# Fitting a minibinder to a pyrophosphokinase

A tyrosine on one strand of 2-amino-4-hydroxy-6-hydroxymethyldihydropteridine pyrophosphokinase, the target, marks the site where our 70-residue minibinder sits. All structures and outcomes here are computed, so even plausible binding effects remain predictions.

Target sequence: MAEIDAATAWVGLGSNLDDPVAQVSRALGELCGIDQTYLLQASSLYASPPMGPPDQPEYVNAVAGLLTTLTPEALLDALQAIEQAHGRVRAGERWGPRTLDLDLLLYDELRLETERLTLPHPGLHERAFVLHPLAEVAPDLVIPGRGTLRALLRDCPAGALRPIGKAGPAQA

Starting binder: MTEKERKERRLRELMLFLKVIIKRMFKQGDSKEEMLDTIEFSFGNEDEEIREQLLEEAEKIIEELFRERR

A model of the two together, with the target as the first chain:
Amino acid sequence: MAEIDAATAWVGLGSNLDDPVAQVSRALGELCGIDQTYLLQASSLYASPPMGPPDQPEYVNAVAGLLTTLTPEALLDALQAIEQAHGRVRAGERWGPRTLDLDLLLYDELRLETERLTLPHPGLHERAFVLHPLAEVAPDLVIPGRGTLRALLRDCPAGALRPIGKAGPAQA
Amino acid sequence: MTEKERKERRLRELMLFLKVIIKRMFKQGDSKEEMLDTIEFSFGNEDEEIREQLLEEAEKIIEELFRERR
């Protein structure tokens, strides 16, 4: 039997607009609709305080591990299409409300920098709302060029970030 | 290619991915229930007949993996 040449990709999901729990939950299901792409793991949903203007709603974040045979750029195209379908808000401040963000965080152990895509995702090694959900579902992960997830967490405490439930595969 | 042939091809492709997905979830330490829940979620957009066949096969693969571990 021929081997399937598939990659593990990690995707960050975030929203702070128009019922963020629902936005992230729907997006998780929509990841399963991406061609040749299948769910391996999904973290809990996490709530975190807003960045930037203090009058913004809390963010809801999660991560998903996917099995895919798409190239990194093809996967990015699919993620961007999902964001567009959610009516991504582009007006306002750098840290303004977002209906949905989908970030390609990792693609196997690939290190890549093009005009469209940087892998590992820039700054993921410093962001509690990425590192803590990743630690829930992949505690032994190694971030290319940055070290182990366990080591990165020592320098990145959760702060006000908290799990608020699951939206992917049924809650146990 | 006919619509029927596309559906049959789709099922064969999904069966190959199913084996890979289950093996990876098993290595992660997922329980049988967790693996079946993830599979049901991941293939929720497929036709009902396809979903039923995938879940039936998934249970067989999962049971075999646990038996081999013992």

That tyrosine is the target's Y38. The binder's first helix lies against Y38, L40, L67 and the target's N-terminus, while its second meets L39, a helix bearing C32 and a loop bearing P169. Each trial mutates the running best, initially the starting binder.

## Trial 1: F17H

The binder's F17, in helix 1, rests against target I4, Y38 and T69. Does F17H give the target a stronger partner?

Result: No, a far weaker one is predicted. The model cannot place this variant reliably. Histidine is smaller and more polar than phenylalanine, and probably covers this largely nonpolar patch poorly.

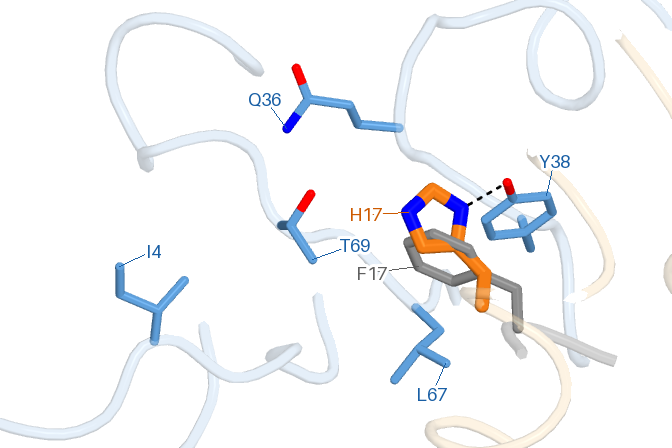
F17H near target I4, Y38 and T69, with the old side chain gray, the new one orange and target residues blue. The close-ups each come from a single predicted structure, whose polar contacts are dashed; the text follows the consensus of the predictions, so the two can differ.

## Trial 2: L14P and F41I

The binder's L14, in helix 1, touches target Y38. Its F41, in helix 2, sits in a pocket formed by target L28, G29, C32, L39, G168 and P169. Are L14P and F41I worth making?

Result: Probably not; binding is predicted to fall. P14 only grazes Y38, and I41 reaches just L39 and P169. Binder Q28 also loses target Q41, and binder T38 loses target L39. Proline may distort the helix and isoleucine may underfill the pocket, but their effects cannot be separated.

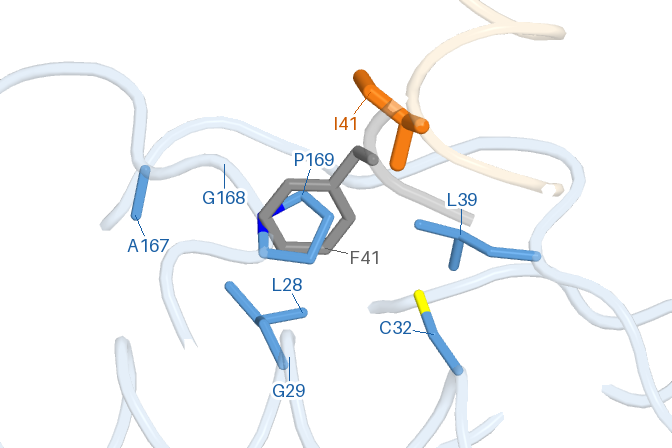
F41I near target L28, C32, L39 and P169.

## Trial 3: R24K and F41D

The binder's R24, in helix 1, hydrogen-bonds to target T8 and lies across L40 and L67, while its F41 fills the pocket. Do R24K and F41D hurt or help?

Result: They hurt predicted binding badly. No dependable pose emerges. Lysine keeps a positive charge, whereas aspartate puts a short, charged group among nonpolar residues. F41D is the likelier cause, though this pair alone cannot establish that.

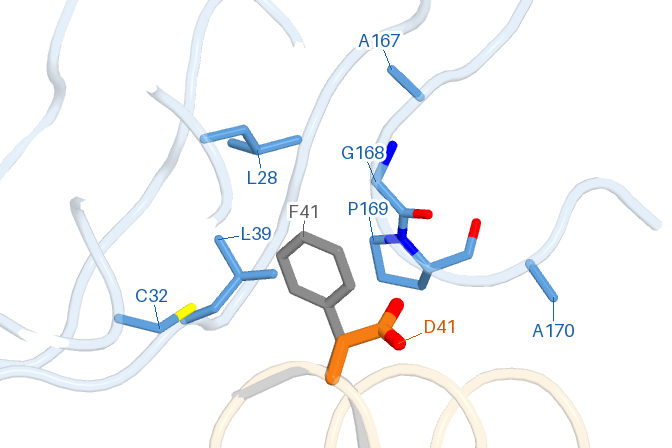
F41D near target L28, C32, L39 and P169.

## Trial 4: F41E

The binder's F41 ring lies between the target's C32 helix and P169 loop. If we swap in F41E, does the binder hold on any differently?

Result: Yes, it is predicted to lose much of its hold. Its position on the target becomes uncertain. Glutamate reaches farther than aspartate, but would still shed water to enter a pocket with no positive partner.

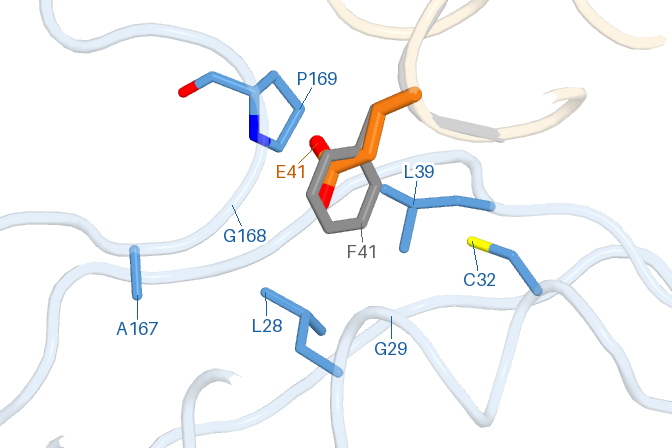
F41E near target L28, C32, L39 and P169.

## Trial 5: S42F

The binder's S42, in helix 2, touches target L39 and hydrogen-bonds to its backbone. Might S42F make this a weaker binder?

Result: Yes, a much weaker one is expected. The model settles on no convincing arrangement. Phenylalanine's side chain cannot make that hydrogen bond, and its bulk probably crowds the target's strand.

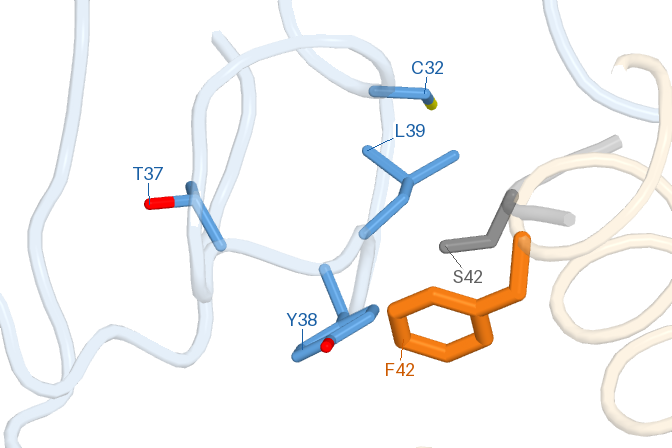
S42F near target C32, Y38 and L39.

## Trial 6: R24K

The binder's R24 bonds to target T8 and leans on L40 and L67. Does R24K alone give the target a stronger partner?

Result: No, an about equivalent one is predicted, so arginine stays. K24 keeps all these contacts. Either residue offers a long nonpolar stem for the leucines and a hydrogen-bond donor for T8. This points to F41D as the main problem in trial 3.

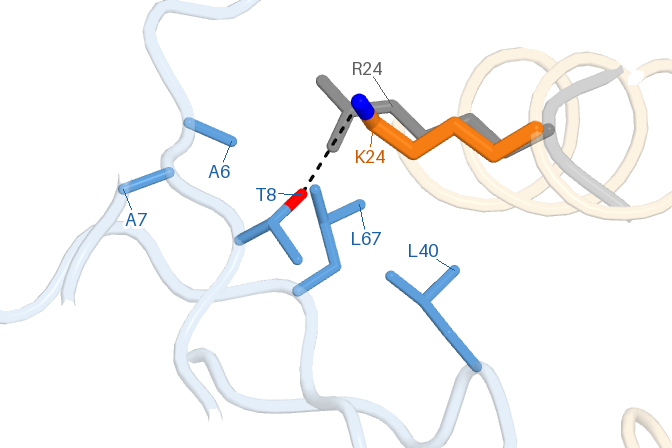
R24K near target T8, L40 and L67.

## Trial 7: F41H

The binder's F41 presses against target L28, C32, L39 and P169, among others. Is F41H worth a try?

Result: Probably not; predicted binding drops steeply. The variant has no trustworthy pose. Aromaticity alone seems insufficient, since histidine's small, polar ring replaces little of phenylalanine's nonpolar surface.

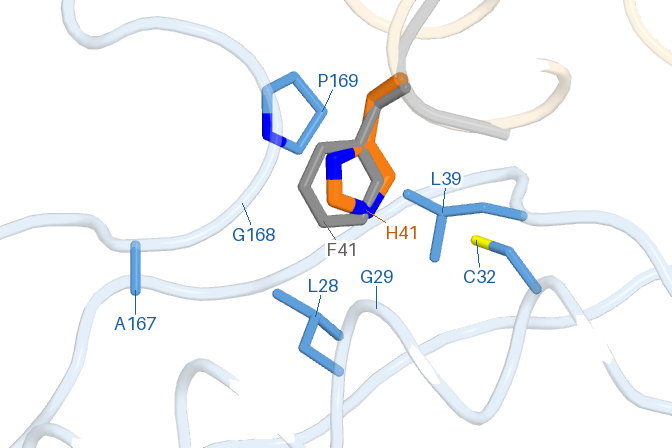
F41H near target L28, C32, L39 and P169.

## Trial 8: F17Y and F41Y

The binder's F17 touches target I4, Y38 and T69, and its F41 occupies the pocket beside G29. Do F17Y and F41Y hurt or help?

Result: They help predicted binding, and both enter the running best. Each ring keeps its contacts. Y17 also reaches target Q36 and hydrogen-bonds to T69, while Y41 hydrogen-bonds to the backbone of target G29. Tyrosine appears to preserve the packing while adding a polar anchor, though neither mutation can be credited alone.

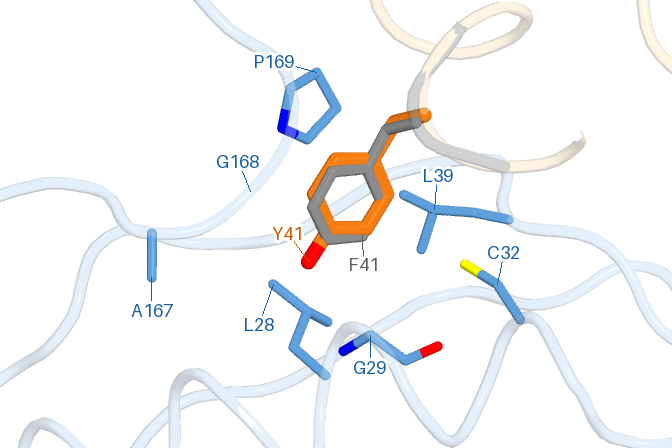
F41Y near target G29, C32, L39 and P169.

## Trial 9: Q28F and Y41N

The binder's Q28, in helix 1, touches target Q41. The binder's Y41 fills the pocket and bonds to G29. With Q28F and Y41N, does it hold on any differently?

Result: Yes, its modelled hold is far poorer. No reliable complex is predicted. Asparagine's small size and polarity fit the earlier losses at position 41, but the effect of Q28F remains unknown.

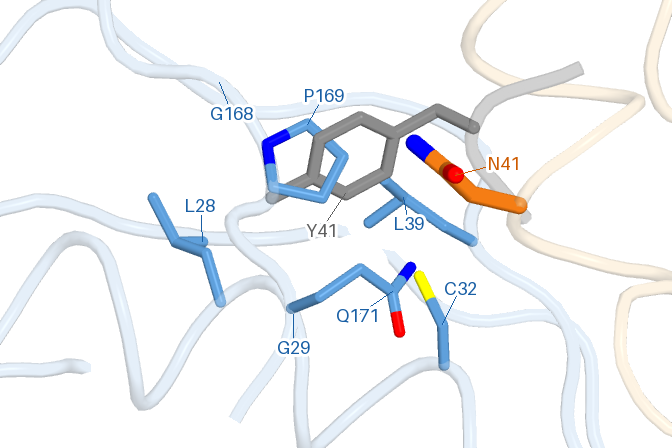
Y41N near target G29, C32, L39 and P169.

## Trial 10: N45E

The binder's N45, in a loop after helix 2, only brushes target C32 and G33. Could N45E make this a weaker binder?

Result: Yes, far weaker in the prediction. The model no longer places it with confidence. Such faint contacts do not explain the loss; perhaps the loop's shape or the added charge matters.

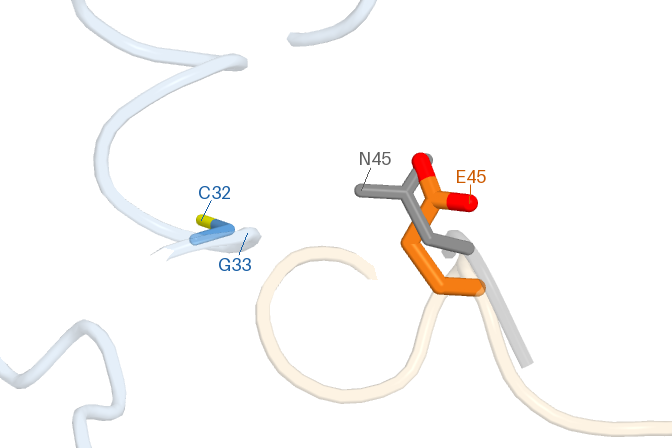
N45E near target C32 and G33.

## Trial 11: R10L and F43Q

The binder's R10, in helix 1, grazes target Y38, and its F43, in helix 2, rests against the same tyrosine. Do R10L and F43Q give the target a stronger partner?

Result: No, a much weaker one is expected. The pose becomes uncertain. Glutamine removes a ring beside Y38, a plausible cost, but losing the arginine could also contribute.

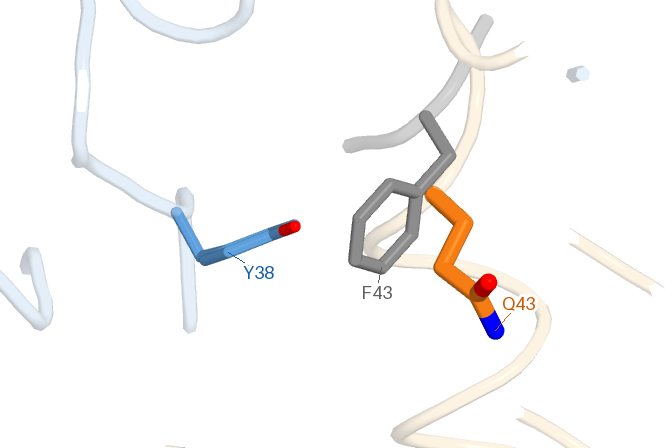
F43Q near target Y38.

## Trial 12: I21E

The binder's I21, in helix 1, nestles among target Y38, L40 and L67. Is I21E worth making?

Result: Probably not; a large fall in binding is predicted. No well-defined pose remains. Glutamate would bury a negative charge against a ring and two leucines, which probably cannot compensate for its lost water.

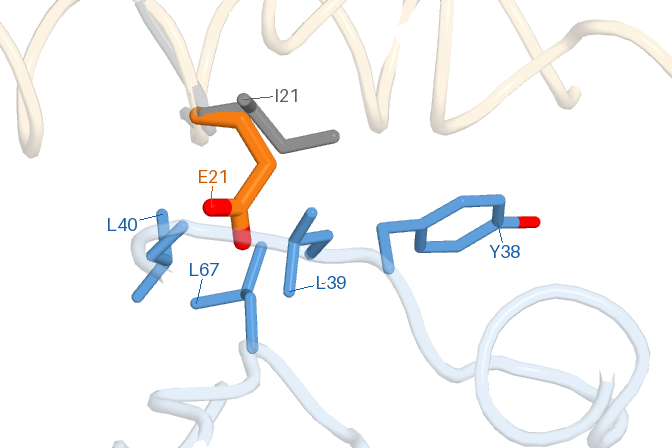
I21E near target Y38, L40 and L67.

## Trial 13: S42N

The binder's S42 touches target L39 and bonds to its backbone. Does S42N hurt or help?

Result: It helps predicted binding, and N42 joins the running best. Asparagine keeps serine's contacts and adds packing against target Y38, although binder T38 loses touch with target L39 and L40. Unlike phenylalanine, this modestly larger side chain seems to gain surface while still satisfying the backbone.

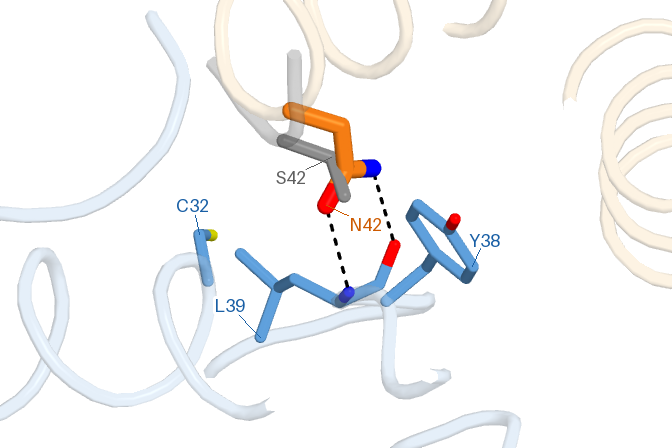
S42N near target C32, Y38 and L39.

## Trial 14: I21V and R24W

The binder's I21 now touches target Y38 and L40. Its R24 lies on L40 and L67 and hydrogen-bonds to T8 and the backbone of A6. With I21V and R24W, does the binder hold on any differently?

Result: Yes, it is predicted to hold much less well. V21 keeps Y38 but trades L40 for L67, and W24 keeps the leucines but loses both hydrogen bonds. Binder Y17 loses its Y38 contact and T69 bond, and binder V20 leaves L67. Helix 1 may sit differently, through either mutation or both.

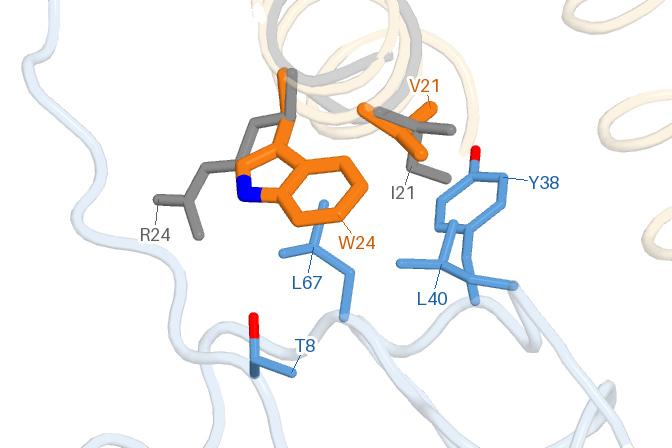
I21V and R24W near target T8, Y38, L40 and L67.

## Trial 15: Y41T

The binder's Y41 bonds to the backbone of target G29 and packs against G29, C32, L39, G168 and P169. Might Y41T make this a weaker binder?

Result: Yes, predicted binding is far weaker. T41 merely skims C32 and L39. Threonine has a hydroxyl too, but is apparently too short to fill the pocket or reach G29.

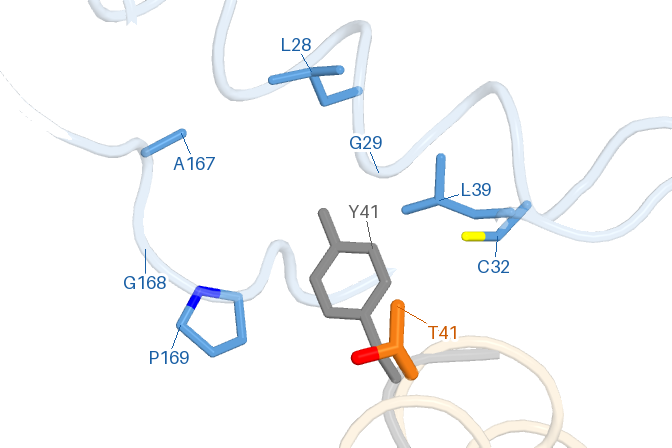
Y41T near target G29, C32, L39 and P169.

## Trial 16: D30L

The binder's D30, in the loop between helices 1 and 2, has no consistent contact with the target. Does D30L give the target a stronger partner?

Result: Yes, a stronger one is predicted, and L30 enters the running best. It packs against target Q41. Binder M25 now touches target L40, and binder T38 regains L39 and L40, while binder Q28 loses its hydrogen bond to Q41. Replacing a charge with a nonpolar side chain may let this edge settle closer.

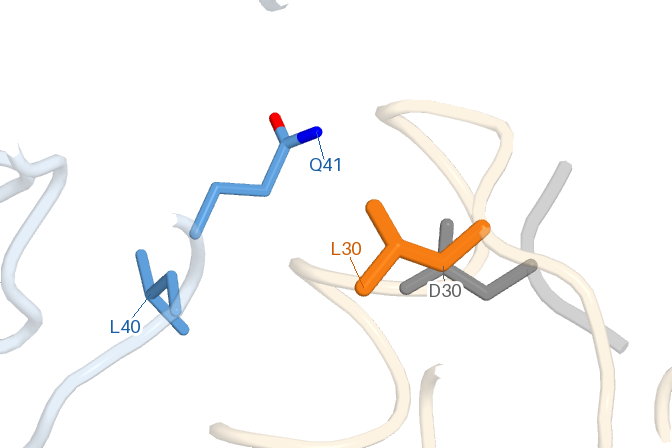
D30L near target L40 and Q41.

## The overall best

The best design carries F17Y, D30L, F41Y and S42N. Its interface is confidently modelled, and its predicted binding is far better than the starting binder's.

Final binder: MTEKERKERRLRELMLYLKVIIKRMFKQGLSKEEMLDTIEYNFGNEDEEIREQLLEEAEKIIEELFRERR

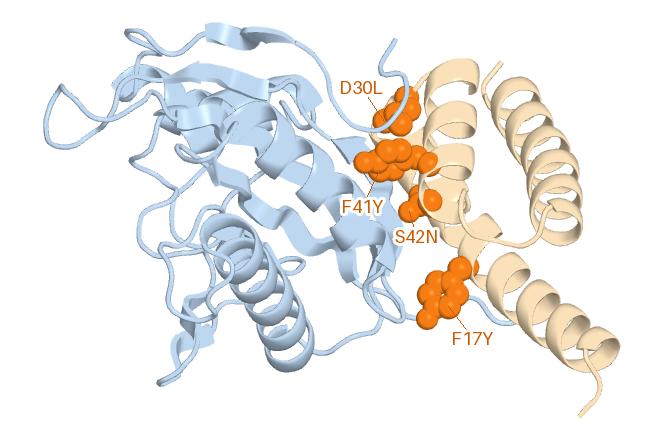
The final complex, with the target pale blue, the binder pale orange and the changed side chains as orange spheres.

## What this target wants

The predictions favor large aromatic rings at binder position 41, in the pocket between target C32, L39 and P169, and at position 17, against target I4, Y38 and T69. Tyrosines at both do best, tested as a pair. Histidine fares poorly at either position, as do acidic or short side chains at 41.

Along the target's strands, they favor nonpolar isoleucine at binder position 21, arginine or lysine at 24 to reach T8, and compact, polar asparagine at 42 for the L39 backbone. Leucine at 30 extends the interface by target Q41.

They argue against glutamate at binder positions 21 and 45 and against a bulky ring at 42. Keeping binder L14 and F43 beside target Y38 also looks prudent, although each was changed only alongside another mutation.